Biochemist: The target is a YCII-related domain-containing protein from Sphingomonas: MCVVLLTYTVPLDEIDAKMKAHMKWLDAGYEAGLFLASGRRVPRTGGVILVRGHRKEVEALVASDPFVGSGAAQAEVIEFNASQASDGFAELIA

The starting nanobody, numbered sequentially along its chain, is: DVQLQESGGGLVQAGGSLRLSCAASGSTFNFVAEGWWRQAPGKEREFVARILIDESTYLADSVKGRFTISIDSAENTLALQMNRLKPEDTAVYYCFAMDTTGYWGQGTQVTVSS

Folding the sequences together gives this model.
Amino acid sequence: MCVVLLTYTVPLDEIDAKMKAHMKWLDAGYEAGLFLASGRRVPRTGGVILVRGHRKEVEALVASDPFVGSGAAQAEVIEFNASQASDGFAELIA
Amino acid sequence: DVQLQESGGGLVQAGGSLRLSCAASGSTFNFVAEGWWRQAPGKEREFVARILIDESTYLADSVKGRFTISIDSAENTLALQMNRLKPEDTAVYYCFAMDTTGYWGQGTQVTVSS
Repeated sequence: MCVVLLTYTVPLDEIDAKMKAHMKWLDAGYEAGLFLASGRRVPRTGGVILVRGHRKEVEALVASDPFVGSGAAQAEVIEFNASQASDGFAELIA
Repeated sequence: DVQLQESGGGLVQAGGSLRLSCAASGSTFNFVAEGWWRQAPGKEREFVARILIDESTYLADSVKGRFTISIDSAENTLALQMNRLKPEDTAVYYCFAMDTTGYWGQGTQVTVSS
């Protein structure tokens, strides 16, 4: 399992200009069964994505994010072993 | 635009093997994820296998040890080798690929008779 932390490195108007492309990328990640949840950080300084996979492969995937690929955001990928989960999420434990 | 086309489906007896292929056409392809999903009649579409740009692979528990996903670099195609097929594997198989957006094939029927 990975947590992806996105941090914006450009003004919000440049982020908003790329938002549609970023949302399409998110949709594809959900369709691939890779993304579990995502959202904006509070305050609006970036985003968070919960992703299936190990750090190496998730780093490669995140590089294709229009925010990351354009340099509008930086990504930090934190891998963890899911050893506990609520009943609806038991398949994440592996 | 990118188009995906599956091939290699058909009718096979239980215990047999099939190899599915997925070819991409259109612009230059730098996919970051590719995979296979399947849908049986009256059921929701389910994940089968995934391969990422670093070639790491994931298979659903129901197909582990029987199916293998790979990329044929000579043909530049996604493949699913399906061995020891069971009637439960009967479904329409769809290939999926992703760059900055997602792409789906039209599907190929796999039927496993008892």

Structural biologist: Every structure here, and every gain, loss or tie in binding, is a computational estimate rather than a measurement.

Biochemist: How does the binder's Thr100Gly variant compare with the starting design in affinity?

Structural biologist: It is predicted to fall short, so the start remains our working design. Glycine removes a CDR3 side chain and may loosen the loop, but neither design can be placed reliably on the target.

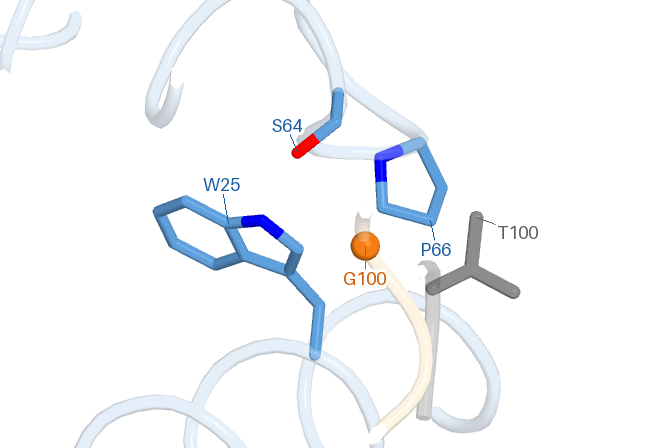
Thr100Gly near target Trp25, Ser64 and Pro66, with the old side chain gray, the new residue orange and the target's residues blue. In every panel, a dashed line is a polar contact in that particular model; only those that persist from model to model count as bonds in the text.

Biochemist: I need a binder at least as good as the working design. Does Ser56Asp + Tyr58Leu clear that bar?

Structural biologist: No, it is expected to bind worse. CDR2 gains a negative charge and loses an aromatic ring, and the two effects cannot be separated.

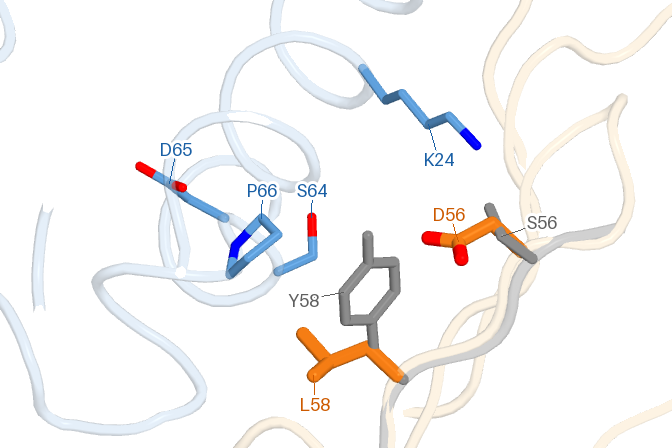
Ser56Asp + Tyr58Leu near target Lys24, Ser64, Asp65 and Pro66, with the old binder laid onto the new pose.

Biochemist: True or false: Asp99Ala would favor binding.

Structural biologist: False; it is predicted to disfavor it. CDR3 loses a carboxylate, but without a dependable pose I cannot name a partner for it.

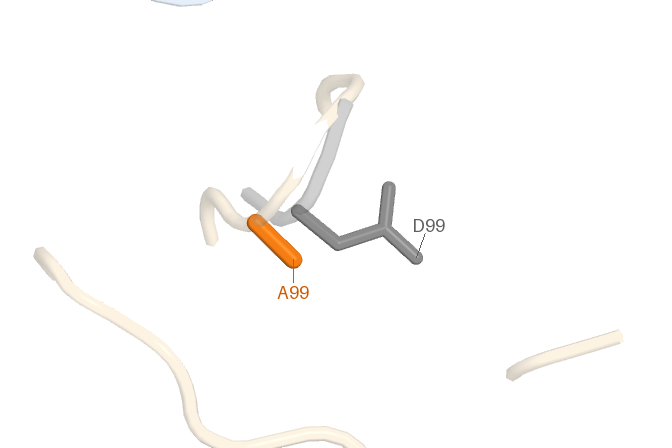
Asp99Ala, with no target residue close enough to draw.

Biochemist: What is the expected outcome of Asp99Asn + Thr100Gly?

Structural biologist: Binding is likely impaired, by the predictions. Asparagine keeps aspartate's shape without its charge, but the glycine is already unfavorable alone, so I cannot blame the amide.

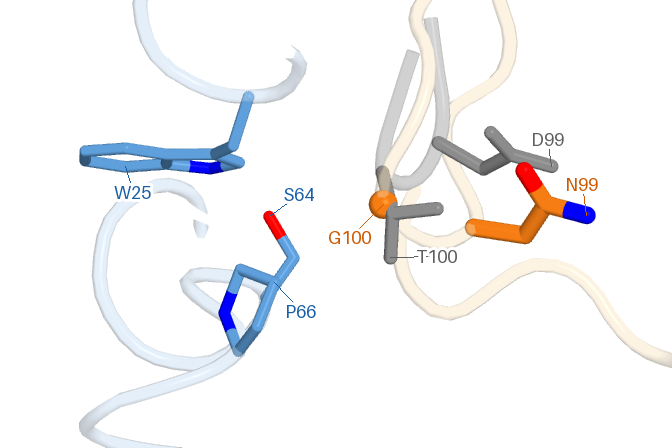
Asp99Asn + Thr100Gly near target Trp25, Ser64 and Pro66.

Biochemist: Should Gly102Pro bind worse than the working design?

Structural biologist: Yes, its computed binding is weaker. Proline restricts the CDR3 backbone where glycine allows many conformations, though no trustworthy contacts link that to the result.

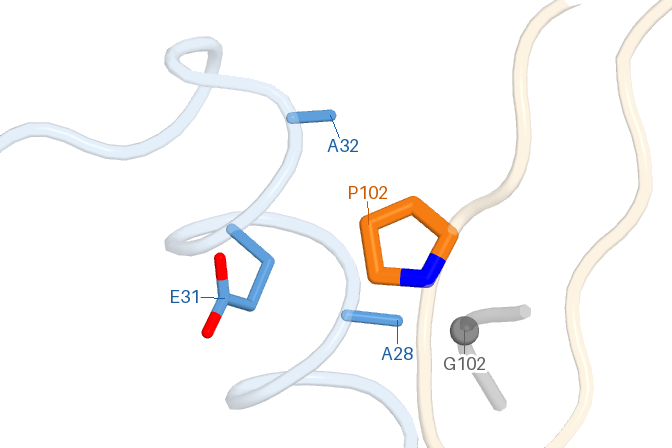
Gly102Pro near target Ala28, Glu31 and Ala32.

Biochemist: How does Tyr58Phe compare?

Structural biologist: Its predicted affinity is lower. Only the hydroxyl disappears from this CDR2 ring, which hints that a polar group is useful there.

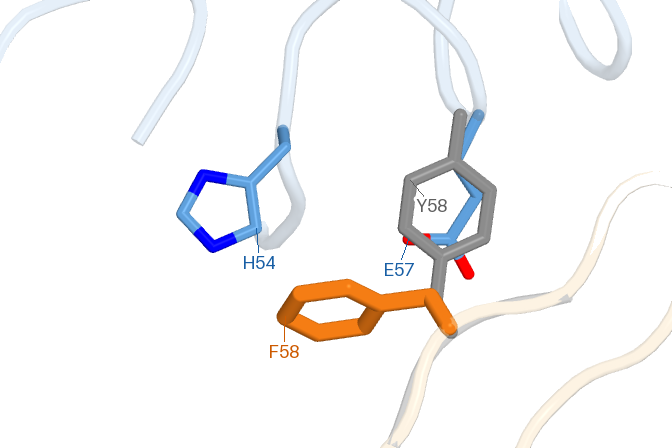
Tyr58Phe near target His54 and Glu57, with the old binder laid onto the new pose.

Biochemist: Does Met98Arg at least match the working design?

Structural biologist: No, it is modelled as a weaker binder. A flexible hydrophobic side chain in CDR3 becomes charged, which would be costly if buried, but both poses are uncertain.

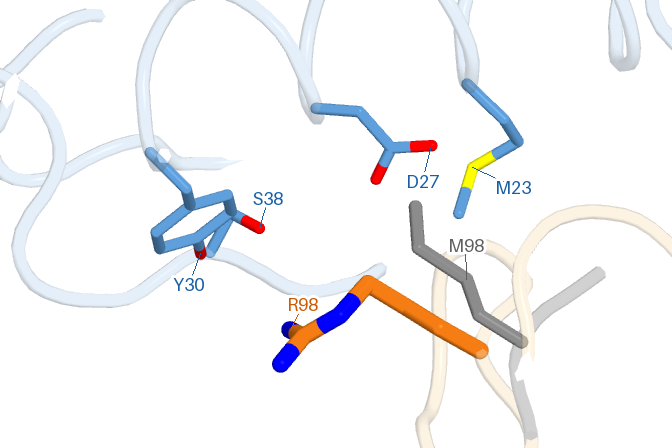
Met98Arg near target Met23, Asp27, Tyr30 and Ser38, with the old binder laid onto the new pose.

Biochemist: True or false: Tyr58Arg would help binding.

Structural biologist: False; it is expected to hurt. Arginine can donate hydrogen bonds, so polarity alone seems insufficient at this CDR2 position.

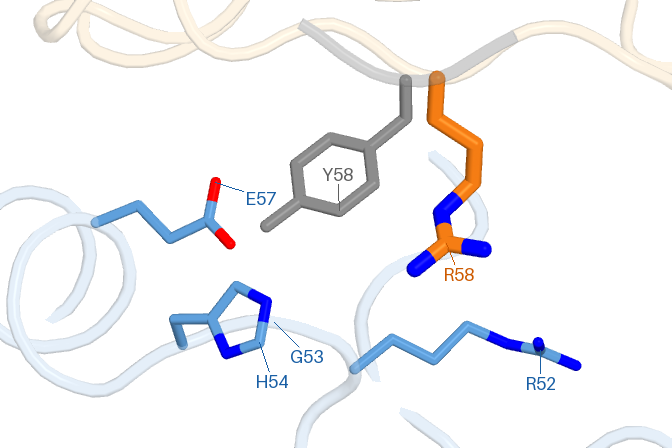
Tyr58Arg near target Arg52, Gly53, His54 and Glu57.

Biochemist: Give me the expected outcome of Gly102Asn.

Structural biologist: Weaker predicted binding. Since proline also loses here, CDR3 may need glycine's small size or flexibility, though I have no contacts to confirm it.

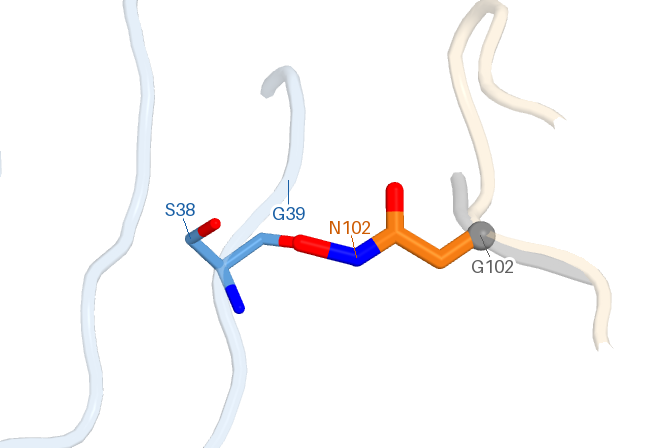
Gly102Asn near target Ser38 and Gly39, with the old binder laid onto the new pose.

Biochemist: Should Phe96Leu + Asp99Gly bind worse?

Structural biologist: Yes, that is the prediction, so we still keep the starting design. CDR3 gives up both a ring and a charge, and either could matter.

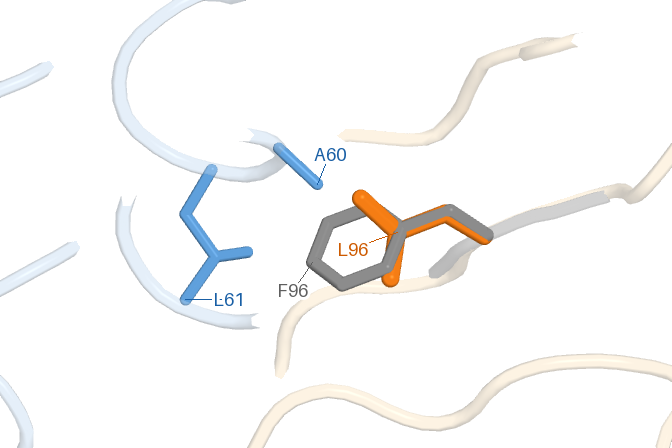
Phe96Leu near target Ala60 and Leu61, with the old binder laid onto the new pose.

Biochemist: How does Leu52Phe compare with the working design?

Structural biologist: It is predicted to outperform it, and becomes the new working design. The nanobody now has a credible pose, with Phe52 in CDR2 resting against target Leu34 and Glu57. The broader ring plausibly covers that leucine and the glutamate's carbon chain better than the old side chain could.

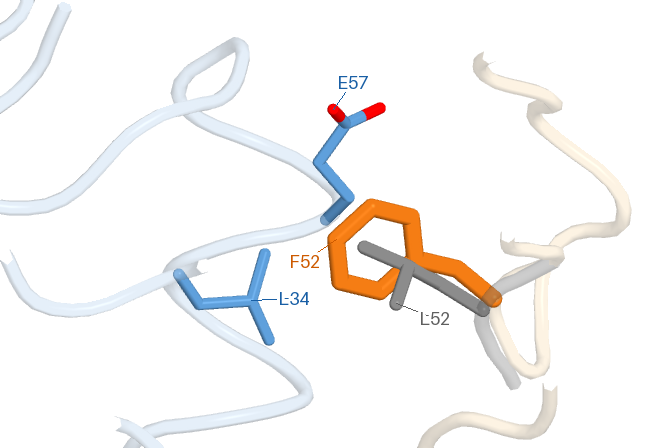
Leu52Phe near target Leu34 and Glu57.

Biochemist: Does adding Glu34Trp + Met98Phe clear the new bar?

Structural biologist: No, its computed binding falls far short, and the pose becomes unreliable. In the working design, binder Glu34 in CDR1 has no consistent target contact, while Met98 nestles among target Trp25, Ala28, Gly29 and Leu61. A rigid ring may fit between those helical residues less well than methionine, but the bulky tryptophan could also be responsible.

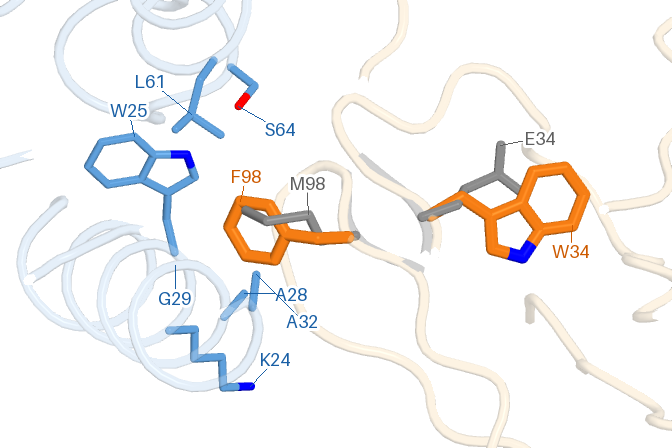
Glu34Trp + Met98Phe laid onto the earlier design's pose, near target residues including Trp25, Ala28, Gly29 and Leu61.

Biochemist: True or false: with Phe52 in place, Thr100Gly would favor binding.

Structural biologist: False; predicted binding drops again. Binder Thr100 makes a backbone-to-backbone hydrogen bond with target Trp25, whereas the variant has no settled placement. Glycine has the backbone atoms for that bond, so I suspect the loop becomes too mobile.

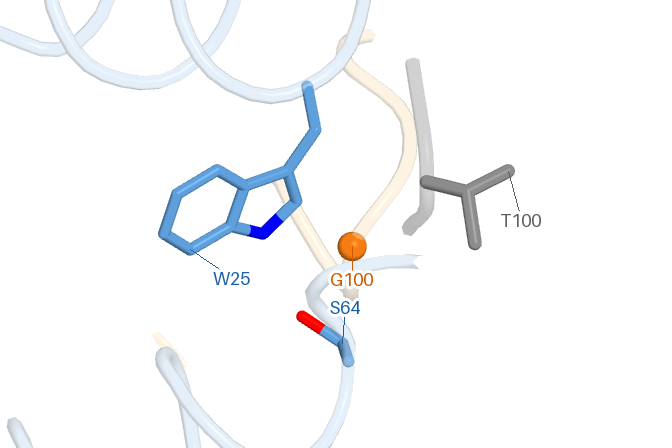
Thr100Gly near target Trp25 and Ser64.

Biochemist: What outcome is expected for Ala33Met + Thr101Ala?

Structural biologist: A large predicted improvement, and both mutations join the working design. In CDR1, Ala33 has no persistent contact, while Met33 just reaches target Ala32, Leu34 and Leu61. In CDR3, Ala101 grazes target Lys24 and Ala28, as threonine does. Methionine may help fill out the hydrophobic patch, but such light contacts hardly explain the size of the gain, and neither mutation can take sole credit.

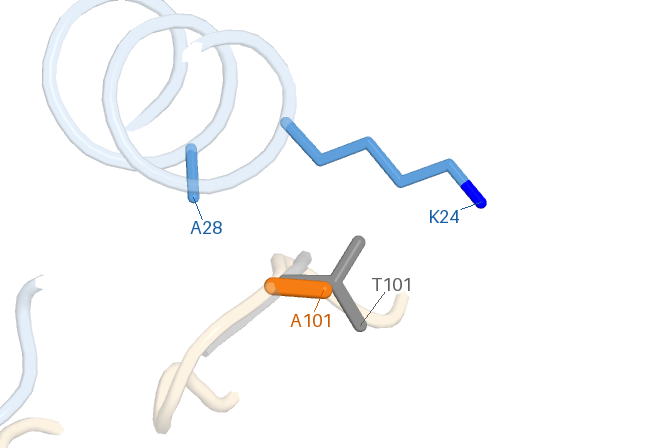
Thr101Ala near target Lys24 and Ala28.

Biochemist: Should Thr100Asn bind worse than that working design?

Structural biologist: No, it is predicted to bind about equally, and threonine stays. Asparagine keeps the contact with target Pro66 but loses the backbone hydrogen bond to Trp25. That bond therefore seems dispensable, which fits the idea that glycine's problem is flexibility or lost packing.

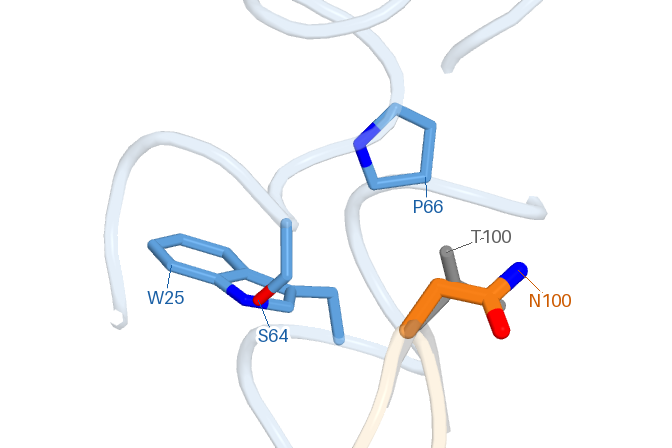
Thr100Asn near target Trp25, Ser64 and Pro66.

Biochemist: How does Phe96Trp compare in affinity?

Structural biologist: It is computed to be far weaker. Phe96 in CDR3 lies against target Ala28, Glu31 and Ala32. Tryptophan keeps both alanine contacts and hydrogen-bonds to Glu31, as binder Trp104 now does, and binder Met33 settles against target Leu34. However, binder Asp54 loses contact with target Lys56, and binder Met98 with target Gly29. The larger ring may shift the whole interface, at a cost the new hydrogen bonds do not repay.

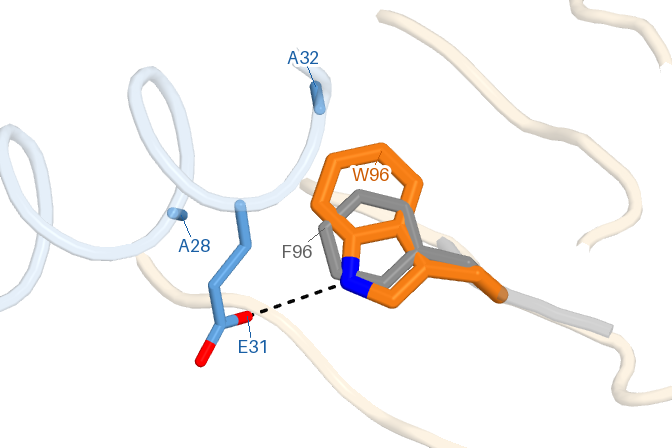
Phe96Trp near target Ala28, Glu31 and Ala32.

Biochemist: Is Tyr58His at least as good as the working design?

Structural biologist: Yes, it is predicted to surpass it, and is carried forward. Both residues lie against target Glu57 and hydrogen-bond to it, so the contacts do not explain the gain. The smaller polar ring may meet the carboxylate with better geometry. Phenylalanine and arginine, both unfavorable in the starting design, each offer only part of that combination of ring and hydrogen-bond donor.

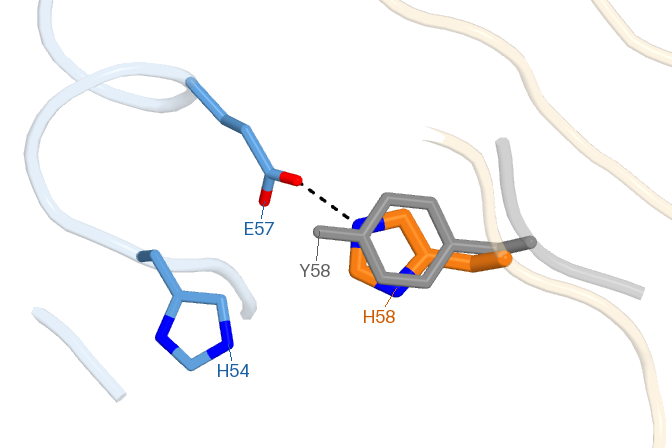
Tyr58His near target His54 and Glu57.

Biochemist: True or false: Phe52Lys would favor binding.

Structural biologist: False; it is predicted to disfavor it strongly, leaving no convincing pose. Binder Phe52 covers target Leu34, Glu57 and Leu61. Lysine might look like a partner for the glutamate, but with leucine also inferior here, the position appears to need a broad nonpolar face.

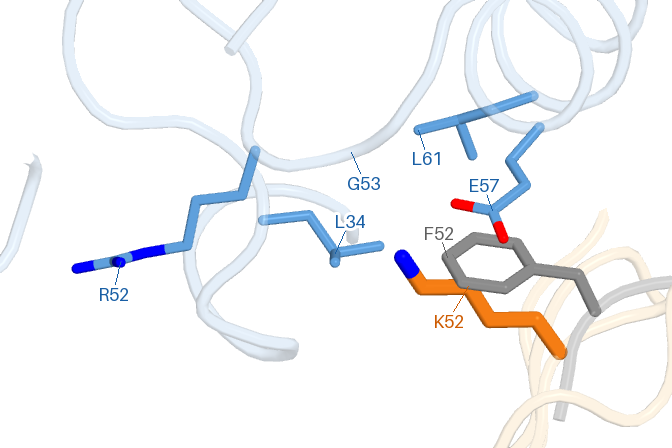
Phe52Lys near target Leu34, Arg52, Gly53, Glu57 and Leu61.

Biochemist: What is the expected outcome of Ser56Thr + Phe96Ser?

Structural biologist: Much weaker modelled binding and an uncertain pose, so the working design stands. Binder Ser56 in CDR2 touches and hydrogen-bonds to target Glu57, while Phe96 covers target Glu31 and Ala32. Threonine keeps a hydroxyl but adds a methyl, and serine removes the ring. Crowding, lost hydrophobic contact or both could account for the drop.

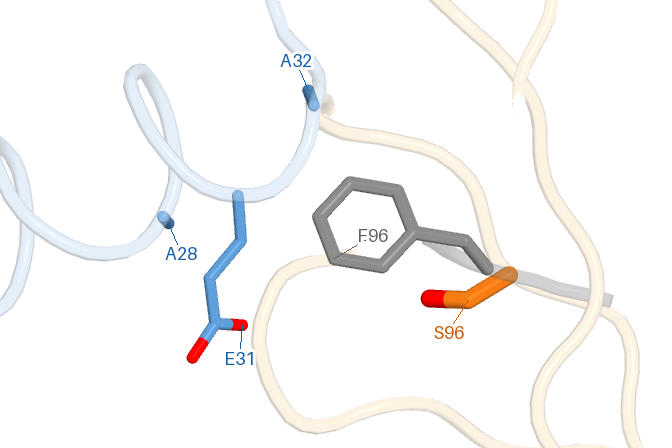
Phe96Ser near target Ala28, Glu31 and Ala32.

Biochemist: Which design comes out best overall?

Structural biologist: Leu52Phe + Ala33Met + Thr101Ala + Tyr58His, which has a confidently modelled interface and is predicted to bind far better than the start: DVQLQESGGGLVQAGGSLRLSCAASGSTFNFVMEGWWRQAPGKEREFVARIFIDESTHLADSVKGRFTISIDSAENTLALQMNRLKPEDTAVYYCFAMDTAGYWGQGTQVTVSS

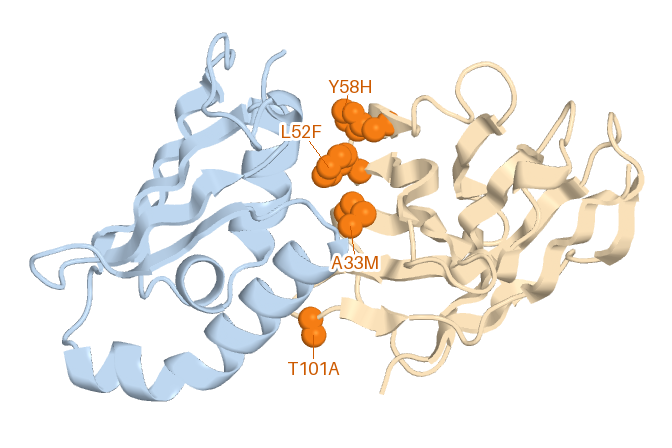
The whole final complex, with the target pale blue, the binder pale orange and the side chains that differ from the start as orange spheres.

Biochemist: So what does this target want from a binder?

Structural biologist: The predictions favor hydrophobic cover over its helical surface and the neighboring loop residue Leu34. That means an aromatic binder Phe52 over target Leu34 and Leu61, a flexible Met98 against target Trp25, Ala28, Gly29 and Leu61, and a phenylalanine-sized ring at 96 over target Glu31 and Ala32. Binder Met33 and Ala101 are favored as a pair. Target Glu57 is best met by hydrogen-bond donors, a small Ser56 and a compact His58 ring.

Binder Val32, framework Trp37 and Arg50 add packing, with Arg50 also bonding to the backbone of target Ala32, though no variant probes them. Binder Asp99 and Thr100 add backbone hydrogen bonds with target Ser64 and Trp25 respectively, and asparagine is tolerated at 100.

In the binder, the predictions argue against lysine at 52, tryptophan at 96 and glycine at 100. Less firmly, because those poses are uncertain, they discourage arginine at 98, phenylalanine or arginine at 58, and replacing Asp99 or Gly102.